# Shaping a minibinder for a UTRA domain protein

The target is a UTRA domain-containing protein from Eubacteriales, and the sequence used here may be just one of its domains.

Target sequence: MFVRKRNKKGYINFNSPKGFTDSLEEHKITSKLVDLELVKPDDEICNHLECDKDEDVYVVKRIRYIDNEIMCYEESFYKKSIVPFLNQEIVKGSIFDYIKKAFNITTSFQDRYFNVIKLDEKYAKLLELNVGDPGLVAYNQCFSSSGTVFNYSKIVYHYKNTQFYDQSSTTK

The binder is a helical miniprotein of 78 residues.

Starting design: MPRLAFANPEEAERIRREKEEFLEFIAYLASRPEDLDEAARRVMRVLRFIPDNEDLEYLYNDENTRRLLRYFRRRRRR

The two are predicted to dock like this:
């Protein structure tokens, strides 16, 4: 099997476990921190992080930008038992790069789910769009090499500023 | 040598908050069953991602970090 250039520039690759690194390398990706909290998870977070309600979970809320335009609103969740320290300075950068360098944890595989929604007032304000505009929501679980979920994220994409593609092997 | 100048109020608050958060992180590592060598390595790796903080400078010394980890291990987790 040979490796081909499969990236479509300016498009977000659905199959990339590393987020925006493949098709967006030539674009400037920046972030604005909306909130960082340490909380006890609700049922939804417990399900997706595969944790108990009495565990501590970091919640990181960010607006992500591509070339200074709003790309998405992201809520991401980390088990403190696996990622024991985050602060406001760390979450302004690449959180996964920090996790790799500080704790030697990388994503072995990722499960992704997608829904299309009509934006409510919260998301419309965060994305600078109108209530009722379309939003693509991605739900992501990241698994370490041990098979443990260390990260869950919910991402609401800006429908005017983002484009997506998928490439798959047809070989059997 | 002691420092003769202090940061403005916002900088002083940041330094204090980061110190408190980092000390809680160290106490958390001390409460885990991991050995002291592993805990100290994790402290040192995380310190690389924190801006200069004069109240945490002493932790760049490995022996000081290990001493603090032992202190928390002997006490209840806080």
């Amino acid at each position: 099997m040979f490796v081909r250039k499969r990236n479509k520039k300016g498009y977000i690759n659905f199959n990339s476990p590393k987020g925006f690194t493949d098709s967006l390398e030539e674009h400037k990706i920046t972030s604005k921190l909306v909130d960082l909290e340490l909380v006890k998870p609700d049922d939804e977070i417990c399900n997706h992080l595969e944790c108990d309600k009495d565990e501590d979970v970091y919640v990181v809320k960010r607006i992500r930008y591509i070339d200074n335009e709003i790309m998405c609103y992201e809520e991401s969740f980390y088990k403190k038992s696996i990622v024991p320290f985050l602060n406001q300075e760390i979450v302004k950068g690449s959180i996964f790069d920090y996790i790799k360098k500080a704790f030697n944890i990388t994503t072995s595989f990722q499960d992704r789910y997608f829904n299309v929604i009509k934006l409510d007032e919260k998301y419309a304000k965060l994305l600078e769009l109108n209530v009722g505009d379309p939003g693509l929501v991605a739900y992501n679980q990241c698994f370490s090499s041990s098979g443990t979920v260390f990260n869950y994220s919910k991402i609401v994409y800006h429908y005017k500023n983002t484009q997506f593609y998928d490439q798959s092997s047809t070989t059997k | 040598m002691p420092r003769l100048a202090f940061a403005n109020p916002e900088e002083a608050e940041r330094i204090r908050r980061e110190k408190e958060e980092f000390l809680e992180f160290i106490a958390y590592l001390a409460s885990r069953p991991e050995d002291l060598d592993e805990a100290a390595r994790r402290v040192m790796r995380v310190l690389r991602f924190i801006p200069d903080n004069e109240d945490l400078e002493y932790l760049y010394n490995d022996e000081n970090t290990r001493r603090l980890l032992r202190y928390f291990r002997r006490r209840r987790r806080r």

The site spans target K80 to F103. A loop region carries P84, F85 and N87, while helices carry Q88, E89, I90, Y98, K101, A102 and F103. Every structure and outcome here reflects a computer prediction, not a laboratory result. Each variant is made from the working design, the best so far, and compared with it.

## Helix 1 and the P84–F85 loop

Q: Is E18->R/F25->L/R45->M predicted to strengthen the binder's hold on the target?

A: No, predicted binding weakens. In the starting design, E18 and F25 of binder helix 1 face the target, E18 grazing its E89 and F25 resting on its P84 and F85. R45, in helix 2, lies against target A102. The variant cannot be placed reliably, and no single change can be blamed.

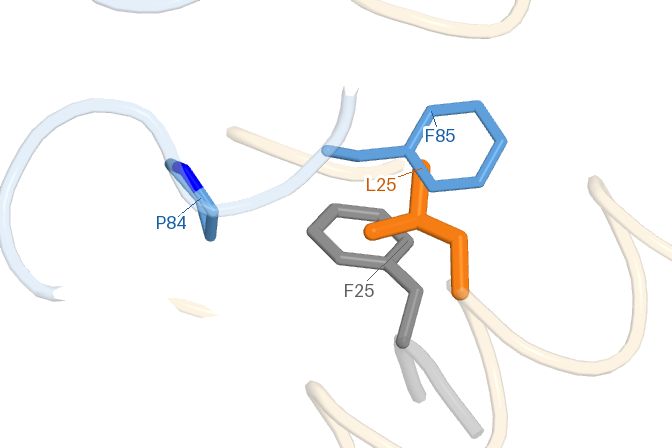
F25->L beside target P84 and F85, with the old side chain gray, the new one orange and target residues blue. Only one of the repeated predictions is pictured each time, with dashes for its possible hydrogen bonds; the description keeps to bonds found in a majority of the models.

Q: Does F25->L alone push predicted affinity up or down?

A: Down. Leucine keeps the position hydrophobic but offers target P84 and F85 less surface than a ring. The binder's placement becomes uncertain, so this version of the interface may depend on that extra surface.

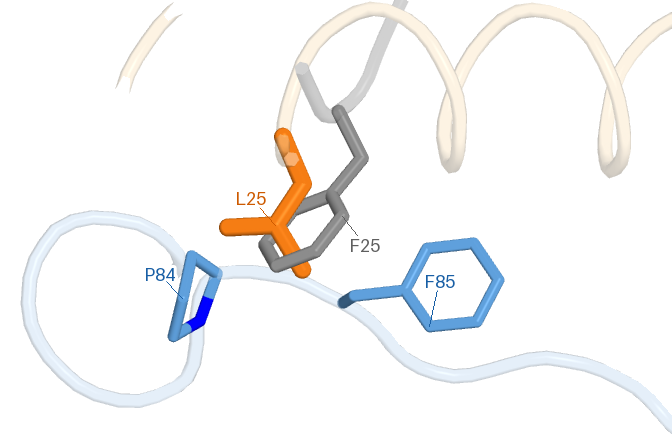
F25->L with target P84 and F85.

Q: Quick check on R17->N/E21->P/R45->H: predicted gain, loss or wash?

A: Loss. Binder R17 brushes target Q88, E21 brushes target F85 and N87, and R45 meets target A102. No dependable complex emerges afterward. Proline could disrupt helix 1, though its effect is not isolated.

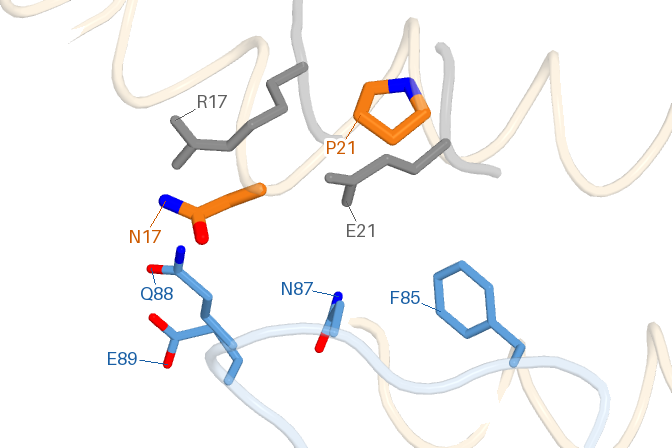
E21->P and R17->N near target F85, N87, Q88 and E89, with the variant laid onto the earlier design's pose.

## Helix 2 and the Y98–F103 patch

Q: Characterise the predicted effect of V46->L on binding.

A: Unfavourable: binding is expected to suffer. V46, in binder helix 2, nestles among target F85, Y98 and F103. With leucine the binding arrangement is unresolved, suggesting that this aromatic cluster has little room for an extra carbon.

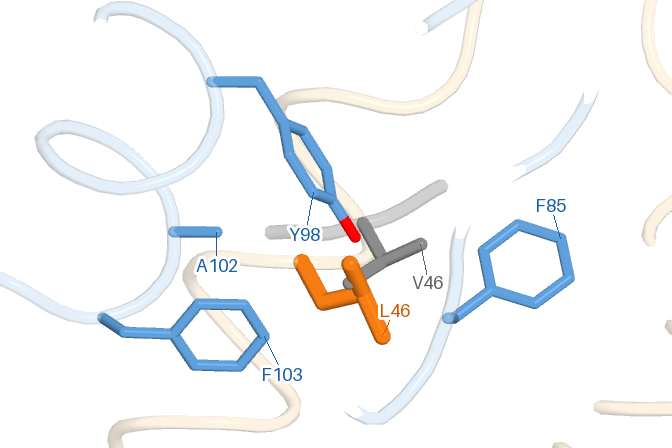
V46->L among target F85, Y98, A102 and F103.

Q: Say what R42->I does to the modelled interaction.

A: It tightens it. R42, in helix 2, has no lasting contact with the target, whereas isoleucine settles against target F103. A compact hydrocarbon plausibly suits that ring better than a flexible, charged chain. Binder E18 also gains packing and a backbone hydrogen bond with target Q88, and R45 bonds to the backbone of target A102, although binder Y28 leaves target P84. R42->I enters the working design.

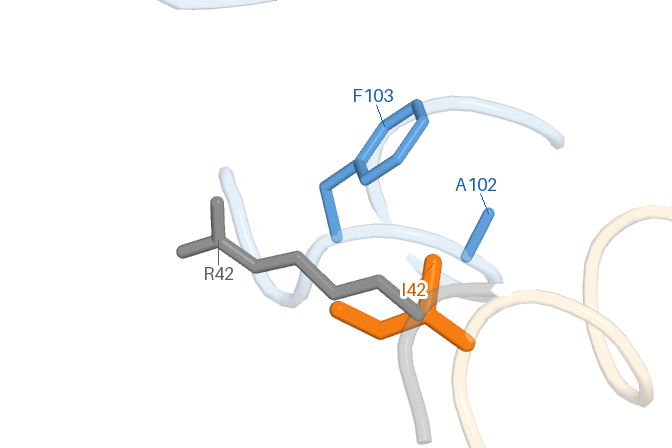
R42->I beside target A102 and F103.

## Across the two helices

Q: Classify E18->L as predicted to be affinity-enhancing, affinity-reducing or neutral.

A: Affinity-reducing. Binder E18 now lies against target Q88, hydrogen bonding to its side chain and backbone. Leucine cannot make those bonds, and the variant finds no clear placement. The bonds may help hold this particular design in position.

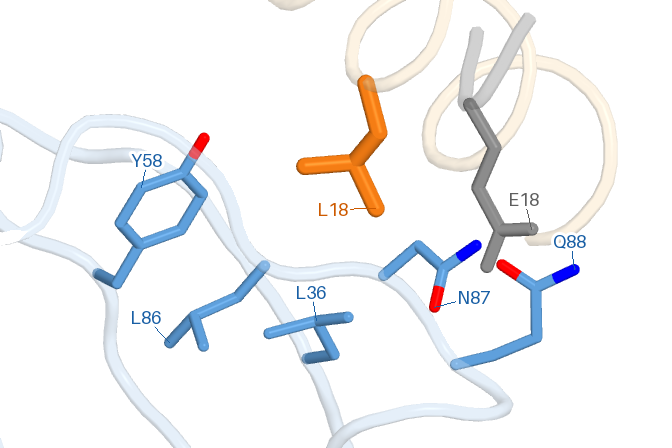
E18->L near target L86, N87 and Q88.

Q: Is R14->L/V46->W/F49->V expected to strengthen the hold?

A: No, predicted binding gets much weaker. Binder R14, in helix 1, touches target Q88. In helix 2, V46 fills the aromatic cluster and F49 covers target D97, Y98 and K101. The new complex is too uncertain to read. Tryptophan may crowd the cluster while valine leaves a gap next door, but neither is tested alone.

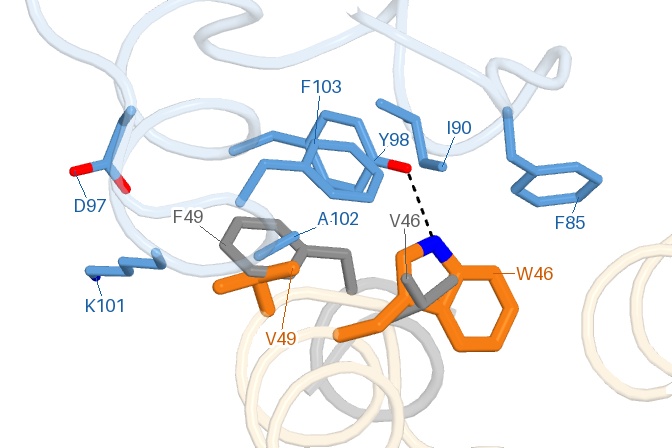
V46->W and F49->V against target F85, Y98, K101 and F103.

Q: Which way does E18->K/E21->I/R45->Q move predicted affinity?

A: Sharply down. The changes replace binder E18, bonded to target Q88, E21, lightly touching target F85, and R45, bonded to the backbone of target K101 and A102. No trustworthy arrangement results. Disturbing polar contacts on both helices at once may be the cause.

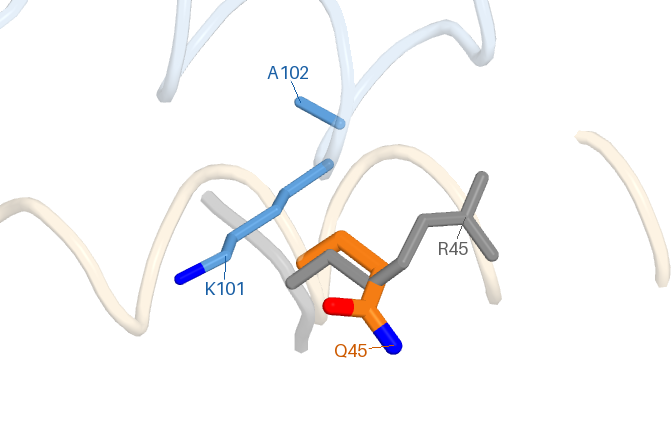
R45->Q beside target K101 and A102.

Q: R17->K/E21->F/F22->Q: gain, loss or wash in the prediction?

A: A large loss. Binder R17 and E21 only skim the target, but F22, also in helix 1, lies against target F85. The variant has no reliable placement. Trading that ring for a polar amide is a reasonable suspect, although the other changes may contribute.

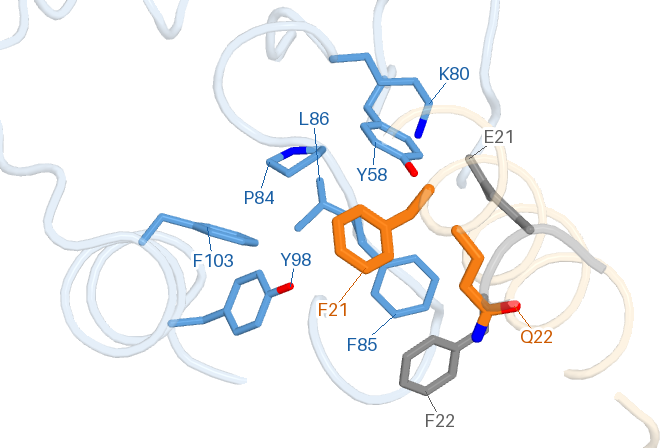
E21->F and F22->Q near target P84, F85, Y98 and F103, with the variant laid onto the earlier design's pose.

Q: Characterise the modelled effect of E18->L/E20->A/D62->L.

A: Strongly favourable: predicted binding improves greatly. Binder L18 gives up the bonds to target Q88 and merely brushes target N87. Positions 20, in helix 1, and 62, in helix 4, make no consistent target contact before or after.

Elsewhere, binder Y28 gains contact with target K80 and P84, and R32 hydrogen bonds to the backbone of target S81. Binder E54 no longer sits near the like-charged target E89, while F25 leaves target F103 and F49 leaves target D97. Removing three acids may reseat the binder, but the changed residues' contacts do not explain the gain. Since E18->L alone fares worse, the credit goes to the combination, and all three changes are kept.

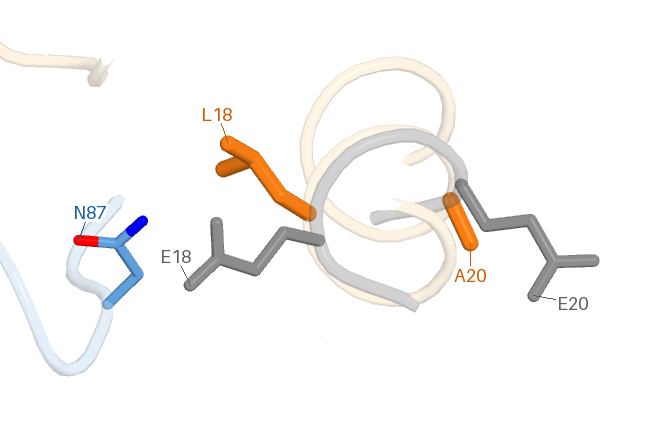
E18->L and E20->A near target N87, with the old binder laid onto the new pose.

## The hydrophobic centre and its rim

Q: What does F25->W do to the predicted interaction?

A: It loosens it greatly. Binder F25 rests on target P84 and F85, and with tryptophan the complex is no longer well defined. The double ring is probably too bulky for this spot.

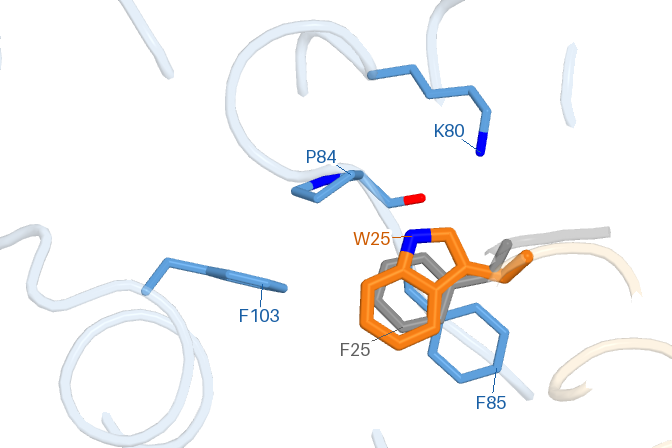
F25->W near target K80, P84, F85 and F103.

Q: Is E21->D expected to enhance affinity, reduce it or leave it alone?

A: Reduce it. Binder E21 now leans on target F85, which aspartate scarcely reaches. The charge is the same, so the missing methylene group probably matters.

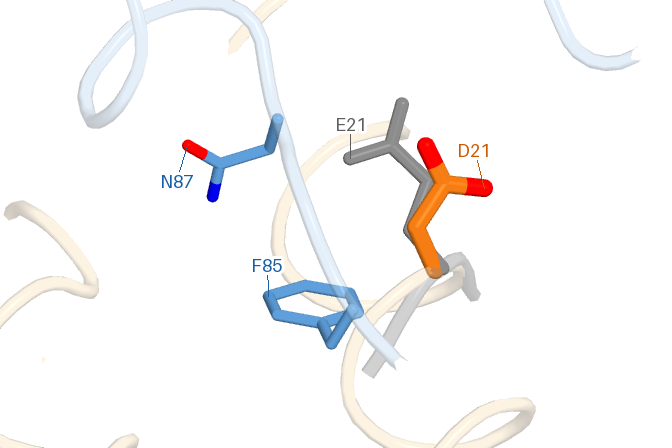
E21->D beside target F85 and N87.

Q: Does F22->W/L29->M/V46->I strengthen the modelled hold?

A: No, it becomes much weaker. Each new residue keeps its predecessor's target partners: F85 for W22, P84 for M29 in helix 1, and F85, Y98 and F103 for I46. The contacts therefore do not explain the loss, though larger or longer side chains may fit less comfortably.

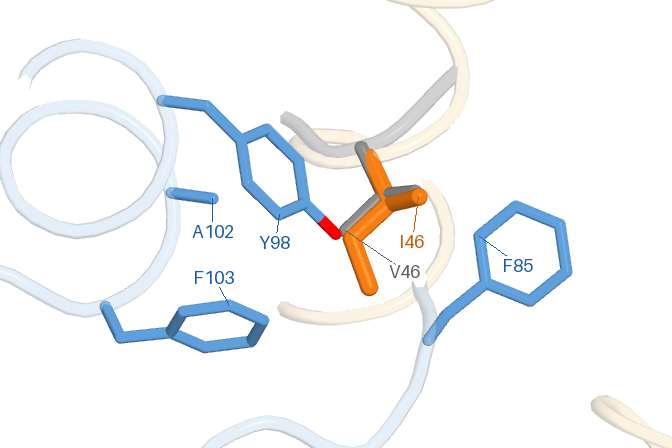
V46->I among target F85, Y98, A102 and F103.

Q: Does R32->Y send predicted affinity up or down?

A: Far down. R32, in the binder loop after helix 1, hydrogen bonds to the backbone of target S81, and tyrosine keeps no stable contact. Arginine's long reach and hydrogen bond donors seem suited to securing this edge.

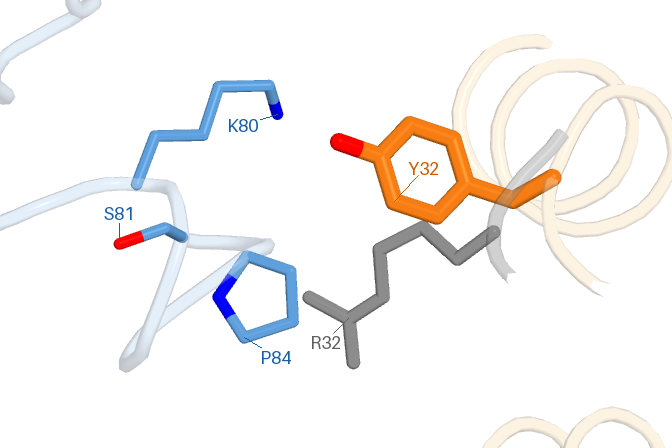
R32->Y near target K80, S81 and P84.

Q: Quick check on F25->L in the current working design: predicted gain, loss or wash?

A: Gain. Leucine retains the contacts with target P84 and F85. Binder R17 gains contact with target Q88 and a salt bridge to target E89, and E21 hydrogen bonds to target N87, while F49 loses target I90. The smaller side chain may let helix 1 settle closer. The same change hurts the starting design, so its value appears to depend on the changes made since. It is carried forward.

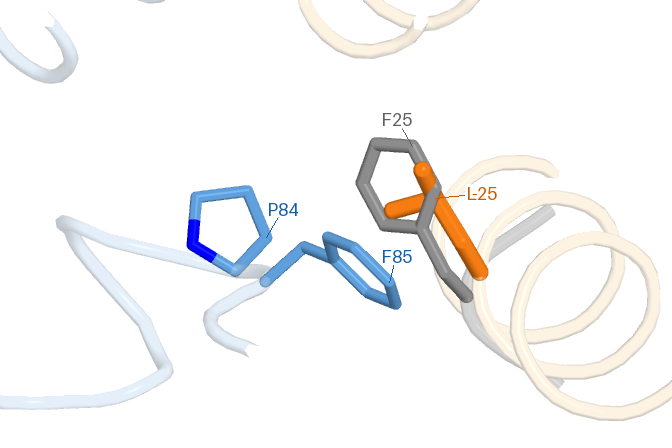
F25->L against target P84 and F85.

Q: Characterise the predicted effect of I50->L.

A: Strongly unfavourable. I50, in the binder loop after helix 2, contacts target I90. Leucine touches both I90 and target F85, and binder E21 no longer sits near the like-charged target E89, but R17 loses its salt bridge to E89 and its contact with target Q88. Moving the side chain's branch point may shift the binder at the expense of those interactions.

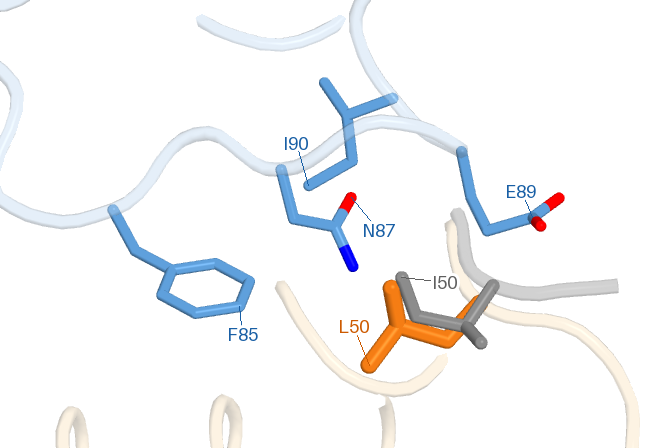
I50->L near target F85, N87, E89 and I90.

## The binder's N-terminal loop

Q: Say what L4->Y does to the modelled interaction.

A: Nothing notable. Neither leucine nor tyrosine at this binder loop position engages the target consistently, so the ring has no evident partner. The working design keeps L4.

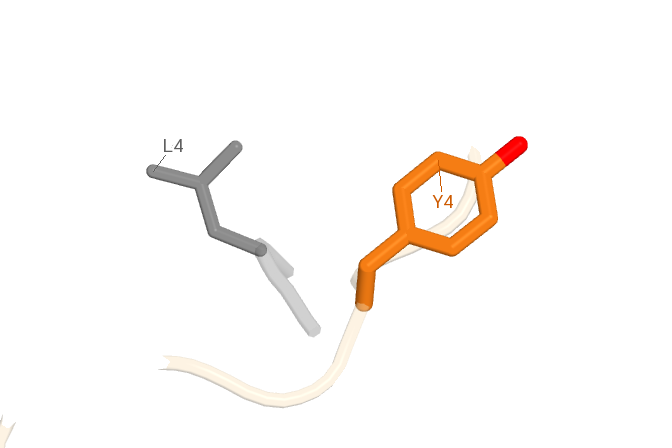
L4->Y, with no target residue close enough to draw.

Q: Classify N8->S by its predicted effect on affinity.

A: Neutral. One small polar residue replaces another in the same loop, and neither maintains a target contact. The working design keeps N8.

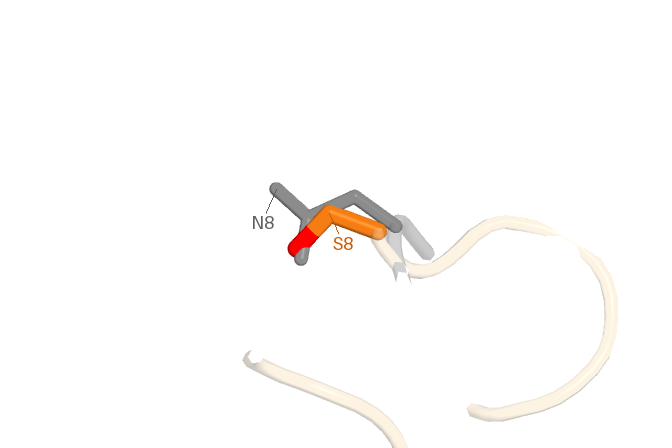
N8->S, with no target residue near enough to show.

## What the target wants

The best design overall carries E18->L/E20->A/F25->L/R42->I/D62->L. Its modelled interface is confident, and it is predicted to bind far better than the starting design.

Final design: MPRLAFANPEEAERIRRLKAEFLELIAYLASRPEDLDEAARIVMRVLRFIPDNEDLEYLYNLENTRRLLRYFRRRRRR

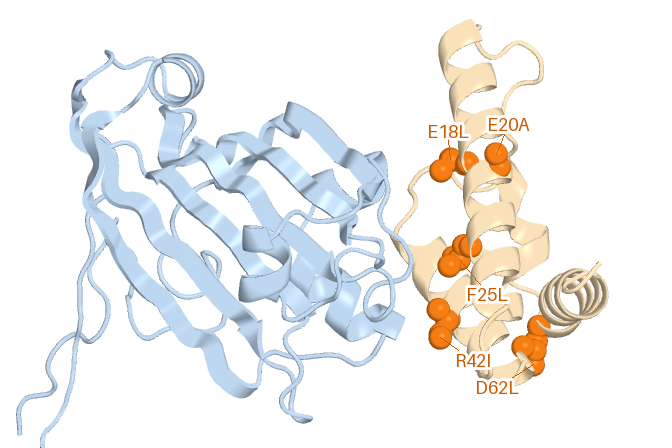
The whole final complex, with the target pale blue, the binder pale orange and side chains that differ from the start as orange spheres.

The predictions favour a closely fitted hydrophobic centre. Binder F22, L25, Y28 and L29 cover the target's P84–F85 loop, with leucine preferred at 25 only in the later design. Compact V46 sits among target F85, Y98 and F103, flanked by I42 on F103, F49 on Y98 and K101, and I50 on I90.

At the rim, they favour long polar side chains. Binder R32 and R45 bond to the target backbone at S81 and A102, R14 and R17 form salt bridges with target E89, and E21 reaches target F85 and N87. Losing the acids at binder positions 18, 20 and 62 is favoured as a set.

The predictions argue against extra bulk at binder positions 25 and 46, leucine at 50, a shorter acid at 21 and tyrosine at 32. Even conservative changes can be costly here, and a change that fails in one design can deserve another test once the interface has shifted.